The target is a leucine rich repeat variant protein from a marine sediment metagenome, possibly a single domain of a larger chain. Its site spans several helices and loops, mixing nonpolar patches with charged side chains, and reaches an acidic tail.

Target sequence: MYDTPCPGRNRKPRLDYEELKMQIALGTLPPEYIRAQVHDPEVLDRLANLPDEEVRTAVAVHPKVRLDTLLRLVEDPTTSTPLLVLLAAHSKMTKEVLFKLAEHKDPRVSEEAKGVLFIRSKGHINIQDD

Starting minibinder, 83 residues: SEEIEKLLEELERVFENLSDINDLDEIDELEEYFSEQLEAVRRLAKTSKNKPYYEFVARRVEHILPLIQGQKRYVEREEAAAA

The two are predicted to dock like this:
């Protein structure tokens, strides 16, 4: 292989949390980087504490994020409605939280939570086509 | 329906594994597939007695498309950096 990358080339995706935080603050981190290259759940947890909505969204749609990180985002009063919808849709989200979200005053959240609960149950067998 | 169940299963597979997909042709095929499925589900939502269900399925597909597009941009960036 002619131009096989060597260990340590600058295109390696090993940004630690402090480097990620700096690039987020400067607006230089590509939005797609977090889902593509951040695989450490502890780093994802720390990123979820940042006030940046795009970063919080990237964490909320990340397959490796821990449940406790997702629960903290759900309980955070600054969490937006679009973010709550994504959190309700996450595969790790618990039925207990989904039942509470199904009672949410905003129908975008409550209908998403009800849809997730329905798909997880056997009720989808009874869905009829026109 | 059986078609919707397969779609939901494929959504879950892609959600979990997308960061491991680094072939641009494969990513393009996924984007095309889900775009076609989104349009099909939206048509079903307009004509079905189960409109809320198909609207829910459509929202699920709507959420995966930006993720696929993000992975594409990431892979394109990596290939450009290697040039």
């Amino acid at each position: 292989m002619y131009d096989t990358p060597c260990p340590g080339r600058n295109r390696k995706p090993r940004l630690d949390y402090e480097e990620l935080k700096m690039q987020i603050a400067l607006g230089t981190l590509p939005p797609e980087y977090i889902r593509a290259q951040v695989h450490d759940p502890e780093v994802l947890d720390r990123l979820a504490n940042l006030p940046d909505e795009e970063v919080r969204t990237a964490v909320a749609v990340h397959p490796k994020v821990r449940l406790d990180t997702l629960l903290r985002l759900v309980e955070d009063p600054t969490t937006s409605t679009p973010l709550l919808v994504l959190l309700a849709a996450h595969s790790k989200m618990t039925k207990e939280v989904l039942f509470k979200l199904a009672e949410h005053k905003d129908p975008r959240v409550s209908e998403e939570a009800k849809g997730v609960l329905f798909i997880r149950s056997k009720g989808h067998i009874n869905i009829q086509d026109d | 329906s059986e078609e919707i169940e397969k779609l939901l299963e494929e959504l879950e597979r892609v959600f979990e594994n997308l960061s491991d997909i680094n072939d641009l042709d494969e990513i393009d095929e996924l984007e095309e597939y889900f775009s076609e499925q989104l349009e099909a589900v939206r048509r079903l939502a307009k004509t079905s007695k189960n409109k809320p269900y198909y609207e829910f399925v459509a929202r699920r597909v709507e959420h995966i498309l930006p993720l696929i597009q993000g992975q594409k941009r990431y892979v394109e960036r990596e290939e450009a950096a290697a040039a």

The binder initially engages mostly through helix 3, with contributions from helix 1 and a loop. All structures and changes in binding described here come from prediction, not measurement. Each variant edits the best design so far and is compared with it.

The first edit is Y53->H, in helix 3, where the tyrosine rests against target F118, I119 and I127. Predicted binding is about the same, so tyrosine stays. Histidine only grazes F118 and I119, and the binder's loop loses contacts with target I127 and D130. These contacts apparently have some slack.

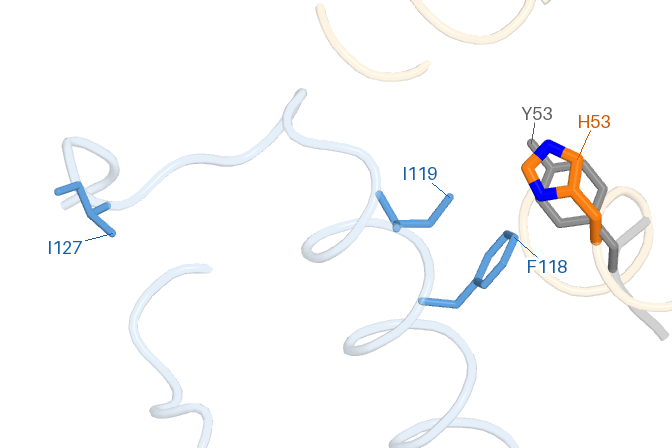
Y53->H beside target F118, I119 and I127, with the old side chain gray, the new one orange and target residues blue. Dashes in these pictures mark polar contacts in a single prediction; a bond that most other predictions lack is treated as absent in the text.

P52->E replaces a helix 3 proline with no lasting target contact. It comes out ahead in the prediction and is carried forward. Glutamate finds no steady partner either. Elsewhere, binder E78 gains a salt bridge to target K12, while binder S48 and Y53 lose contacts with target D130 and I119. Glutamate may suit the helix better, but the cause is uncertain.

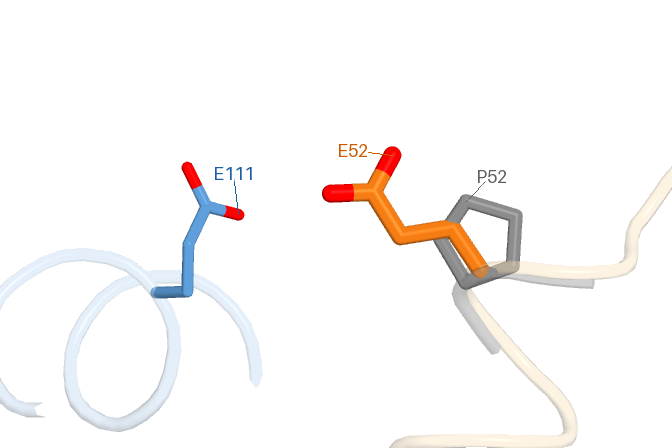
P52->E with target E111.

S1->D changes the binder's first residue, which brushes target I127. This is expected to hurt greatly. Aspartate lies loosely by target I125 and N126, and binder Y53 and F56 lose packing against target H124 and E112. Negative charge near the acidic tail could be responsible.

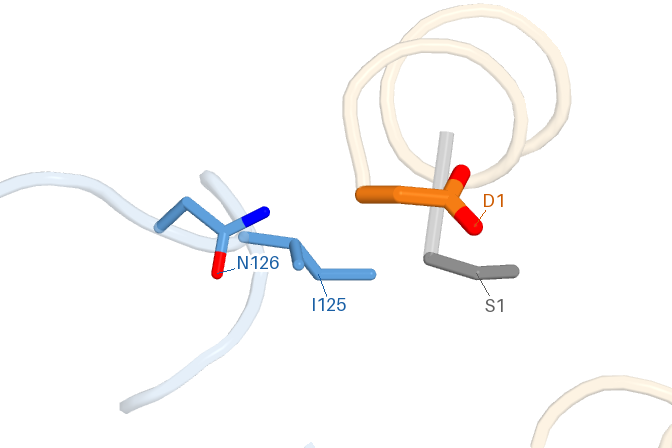
S1->D with target I125 and N126.

In helix 1, E5->G removes a side chain that by now only skims target H124 and I125. The prediction hardly moves, and the edit is not kept. Glycine makes no steady contact, while binder Y54 settles against target D129. The glutamate seems dispensable.

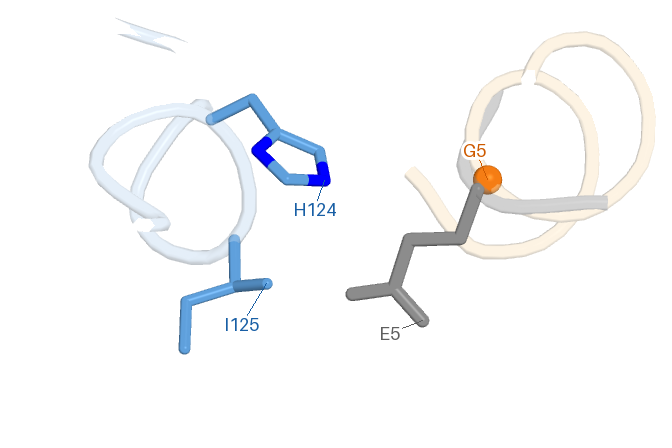
E5->G with target H124 and I125.

L18->R alters a helix 1 leucine in light contact with target R35. The variant comes out far behind in the prediction. No reliable pose emerges, so its contacts cannot be read. A long, positive side chain may be hard to accommodate beside the target's arginine.

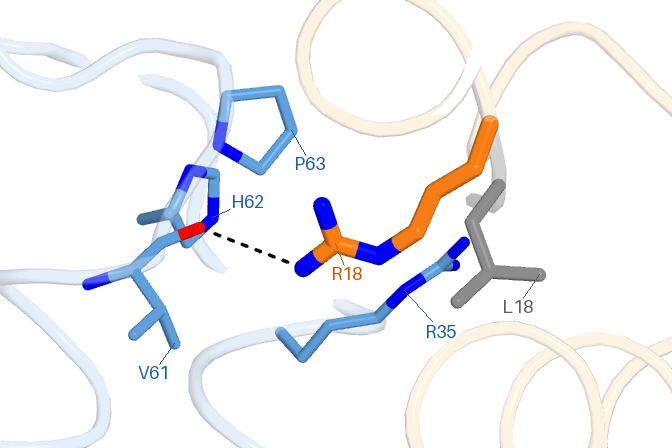
L18->R with target R35, V61, H62 and P63.

N50->K falls in the binder's loop, where asparagine lies against target I127 and hydrogen bonds to the backbone of Q128. The edit is predicted to weaken binding. Lysine keeps the I127 contact but loses the hydrogen bond, which probably depends on the short amide's geometry.

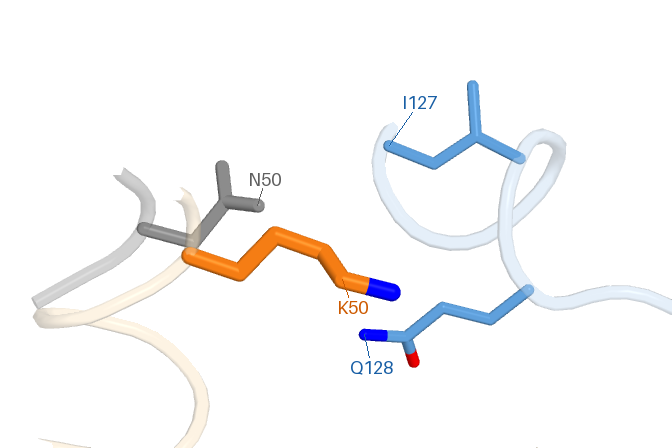
N50->K with target I127 and Q128.

N22->Q lengthens a loop residue that has no regular partner on the target. Predicted binding is essentially unchanged, and asparagine remains. The extra reach brings glutamine no lasting contact.

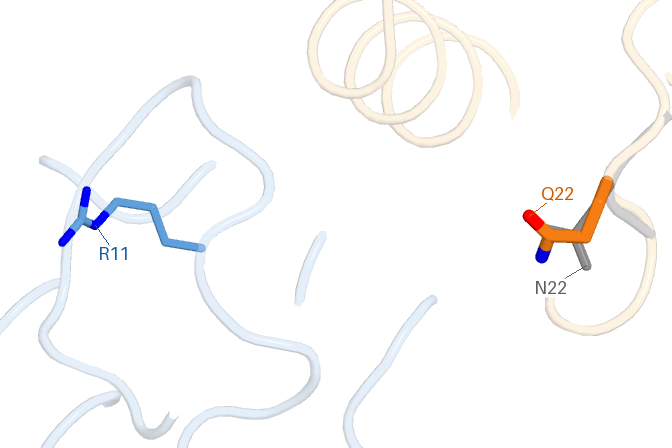
N22->Q with target R11.

F15->S edits a helix 1 residue whose ring sits against target V61, P63 and H90, with a backbone hydrogen bond to R35. It is predicted to weaken binding sharply. The hydrogen bond survives, but the ring's packing disappears, and binder L67 loses target V61 too. The ring likely anchors a nonpolar cluster that serine is too small and polar to fill.

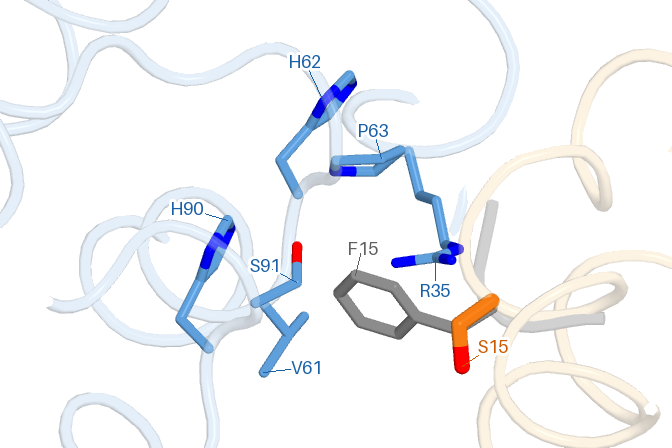
F15->S with target R35, V61, H62, P63, H90 and S91.

N22->H puts a ring in place of the same unengaged loop asparagine. The variant comes out level in the prediction and is set aside. Like glutamine, histidine finds no stable contact, suggesting this position lies outside the working interface.

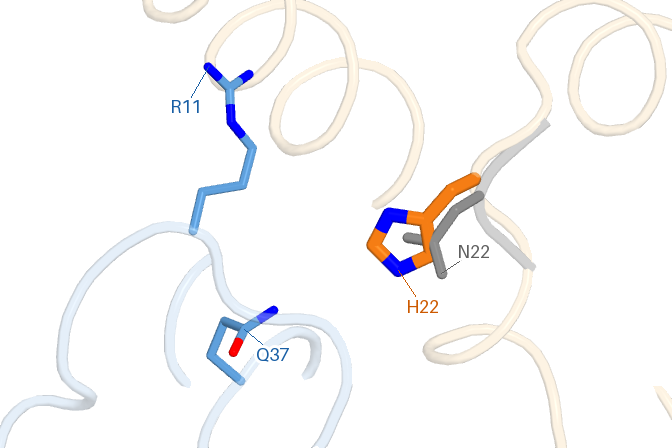
N22->H with target R11 and Q37.

H63->W enlarges a helix 3 residue that leans on target L86. This is expected to hurt. Tryptophan makes only glancing contact with target V61, L86 and A89. Although binder L18 and S48 gain contacts, binder Y53 and F56 slip from target H124 and E112. The larger ring probably fits this spot less well.

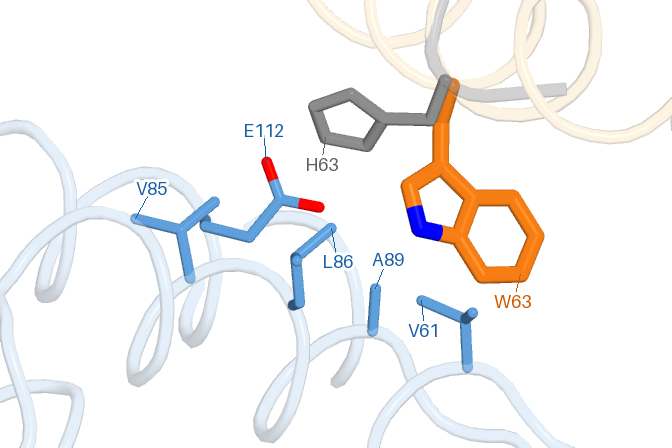
H63->W with target V61, V85, L86, A89 and E112.

N50->D swaps amide for acid at the loop position that meets target I127 and the Q128 backbone. It comes out behind in the prediction. Aspartate retains only a faint I127 contact and, like lysine, loses the hydrogen bond. It is nearly asparagine's shape but cannot donate a hydrogen bond from its side chain, which points to the amide as the useful feature.

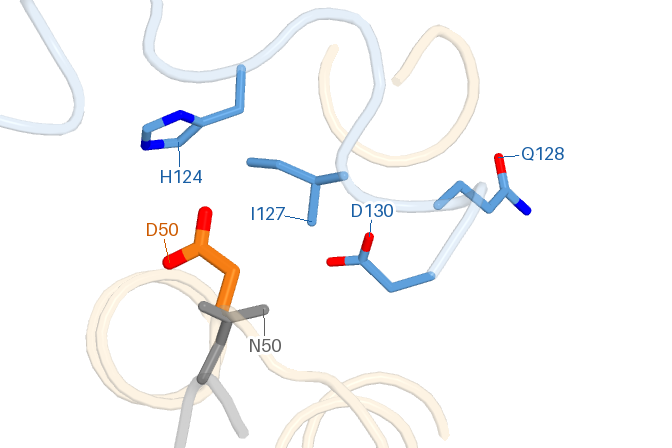
N50->D with target H124, I127, Q128 and D130.

F56->W changes the helix 3 ring lying across target E112, G115, V116 and I119. The edit is expected to hurt badly. Of these partners, tryptophan keeps only I119. Lacking a side chain, G115 likely leaves a shallow recess that fits phenylalanine but not a bulkier ring.

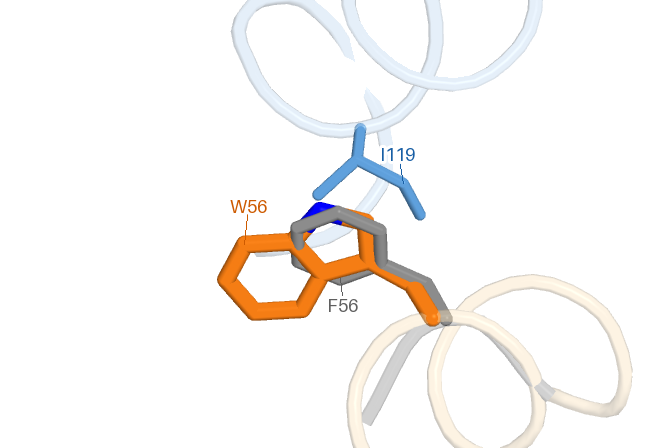
F56->W with target I119, the old binder overlaid on the new pose.

E78->Y replaces the helix 3 glutamate that forms a salt bridge with target K12. No clear change in binding is predicted, so glutamate stays. Tyrosine lies against target K12 and Y33, and binder Y74 also reaches Y33. The new packing may offset the lost charge pair.

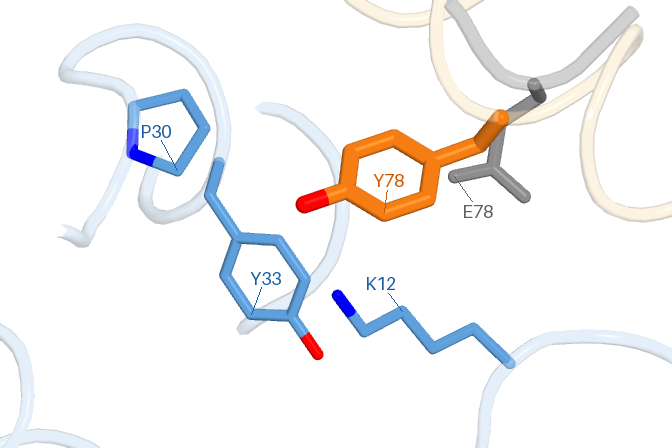
E78->Y with target K12, P30 and Y33.

R73->S shortens a helix 3 arginine that lies along target E32 and forms a salt bridge with it. The prediction puts this variant far behind. Serine scarcely reaches E32, and binder F56 and H63 lose packing against target E112 and L86. Arginine's length and charge may steady the whole helix on the target.

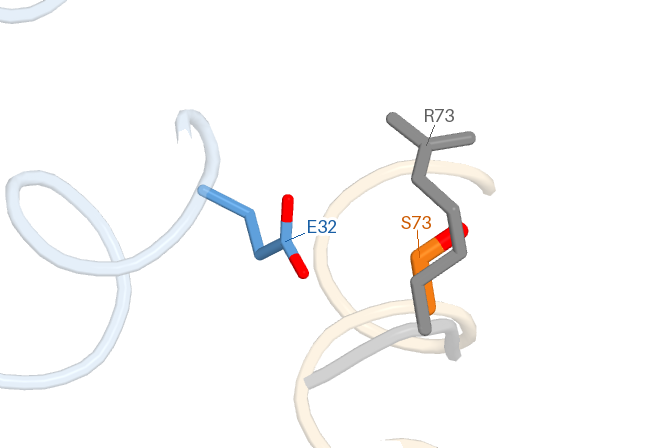
R73->S with target E32.

L18->H again replaces the leucine that lightly meets target R35. It is predicted to weaken binding. Histidine rests against target P63, and binder F15 gains target S91 but loses its backbone hydrogen bond to R35. Taken with the arginine variant, this suggests that the corner prefers a nonpolar side chain.

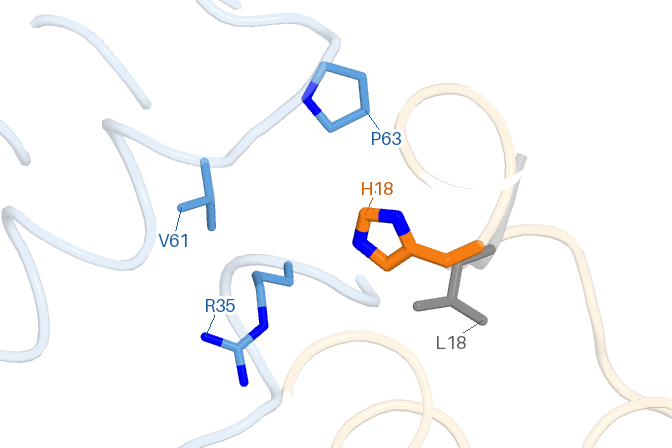
L18->H with target R35, V61 and P63.

R60->Q changes a helix 3 arginine that sits loosely by target A89, E112 and V116. It is expected to help, and this variant becomes the best design so far. Glutamine hydrogen bonds to E112, binder H63 now does the same, and binder L18 closes on target R35. The shorter amide probably fits where arginine could not pair well, despite its complementary charge.

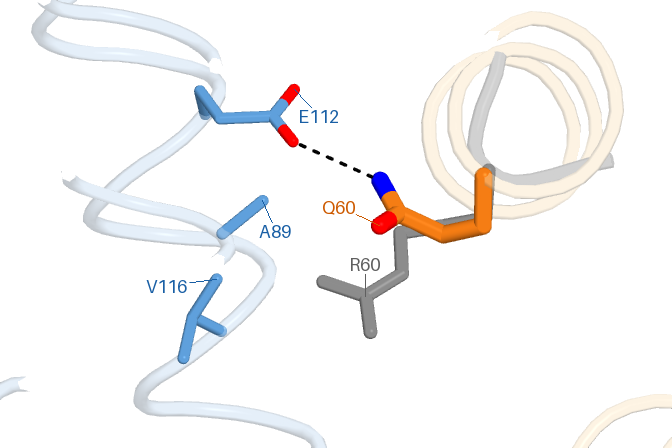
R60->Q with target A89, E112 and V116.

H63->R replaces the histidine that now both rests on target L86 and hydrogen bonds to E112. The variant comes out behind in the prediction. Arginine forms a salt bridge with E112 but gives up L86, and binder Y53 loses target H124. Tryptophan also loosened the L86 contact, so histidine's compact fit may matter more than added charge.

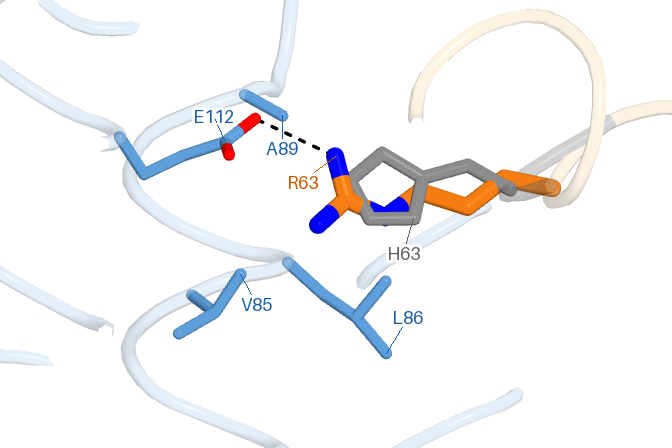
H63->R with target V85, L86, A89 and E112.

The best design overall is P52->E/R60->Q. It comes out far ahead of the start in the prediction, with a confidently modelled interface, even though binder E52 sits near the like-charged target E111.

Final sequence: SEEIEKLLEELERVFENLSDINDLDEIDELEEYFSEQLEAVRRLAKTSKNKEYYEFVARQVEHILPLIQGQKRYVEREEAAAA

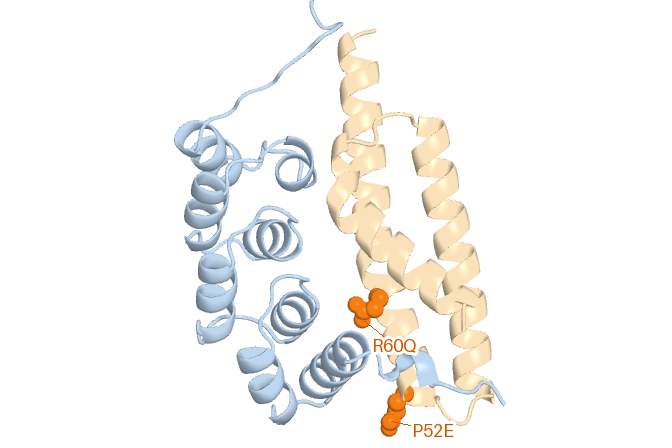
The final complex, with the target pale blue, the binder pale orange and side chains that differ from the start as orange spheres.

For this target, the predictions favor well-fitted rings and precisely placed polar groups. Phenylalanine at binder position 15 covers target V61, P63 and H90, and at position 56 it lies over target G115, V116 and I119. Arginine at 73 pairs with target E32, and asparagine at 50 bonds to the target's Q128 backbone. Around target E112, glutamine at 60 and histidine at 63 are preferred to arginine, with histidine also holding target L86. Leucine is favored at 18, and glutamate over proline at 52, although the contacts do not explain the latter. Binder positions 5, 22, 53 and 78 tolerate the replacements tried.

The predictions argue against small polar residues like serine at 15 or 73, tryptophan at 56 or 63, arginine or histidine at 18, lysine or aspartate at 50, and aspartate at the binder's N-terminus.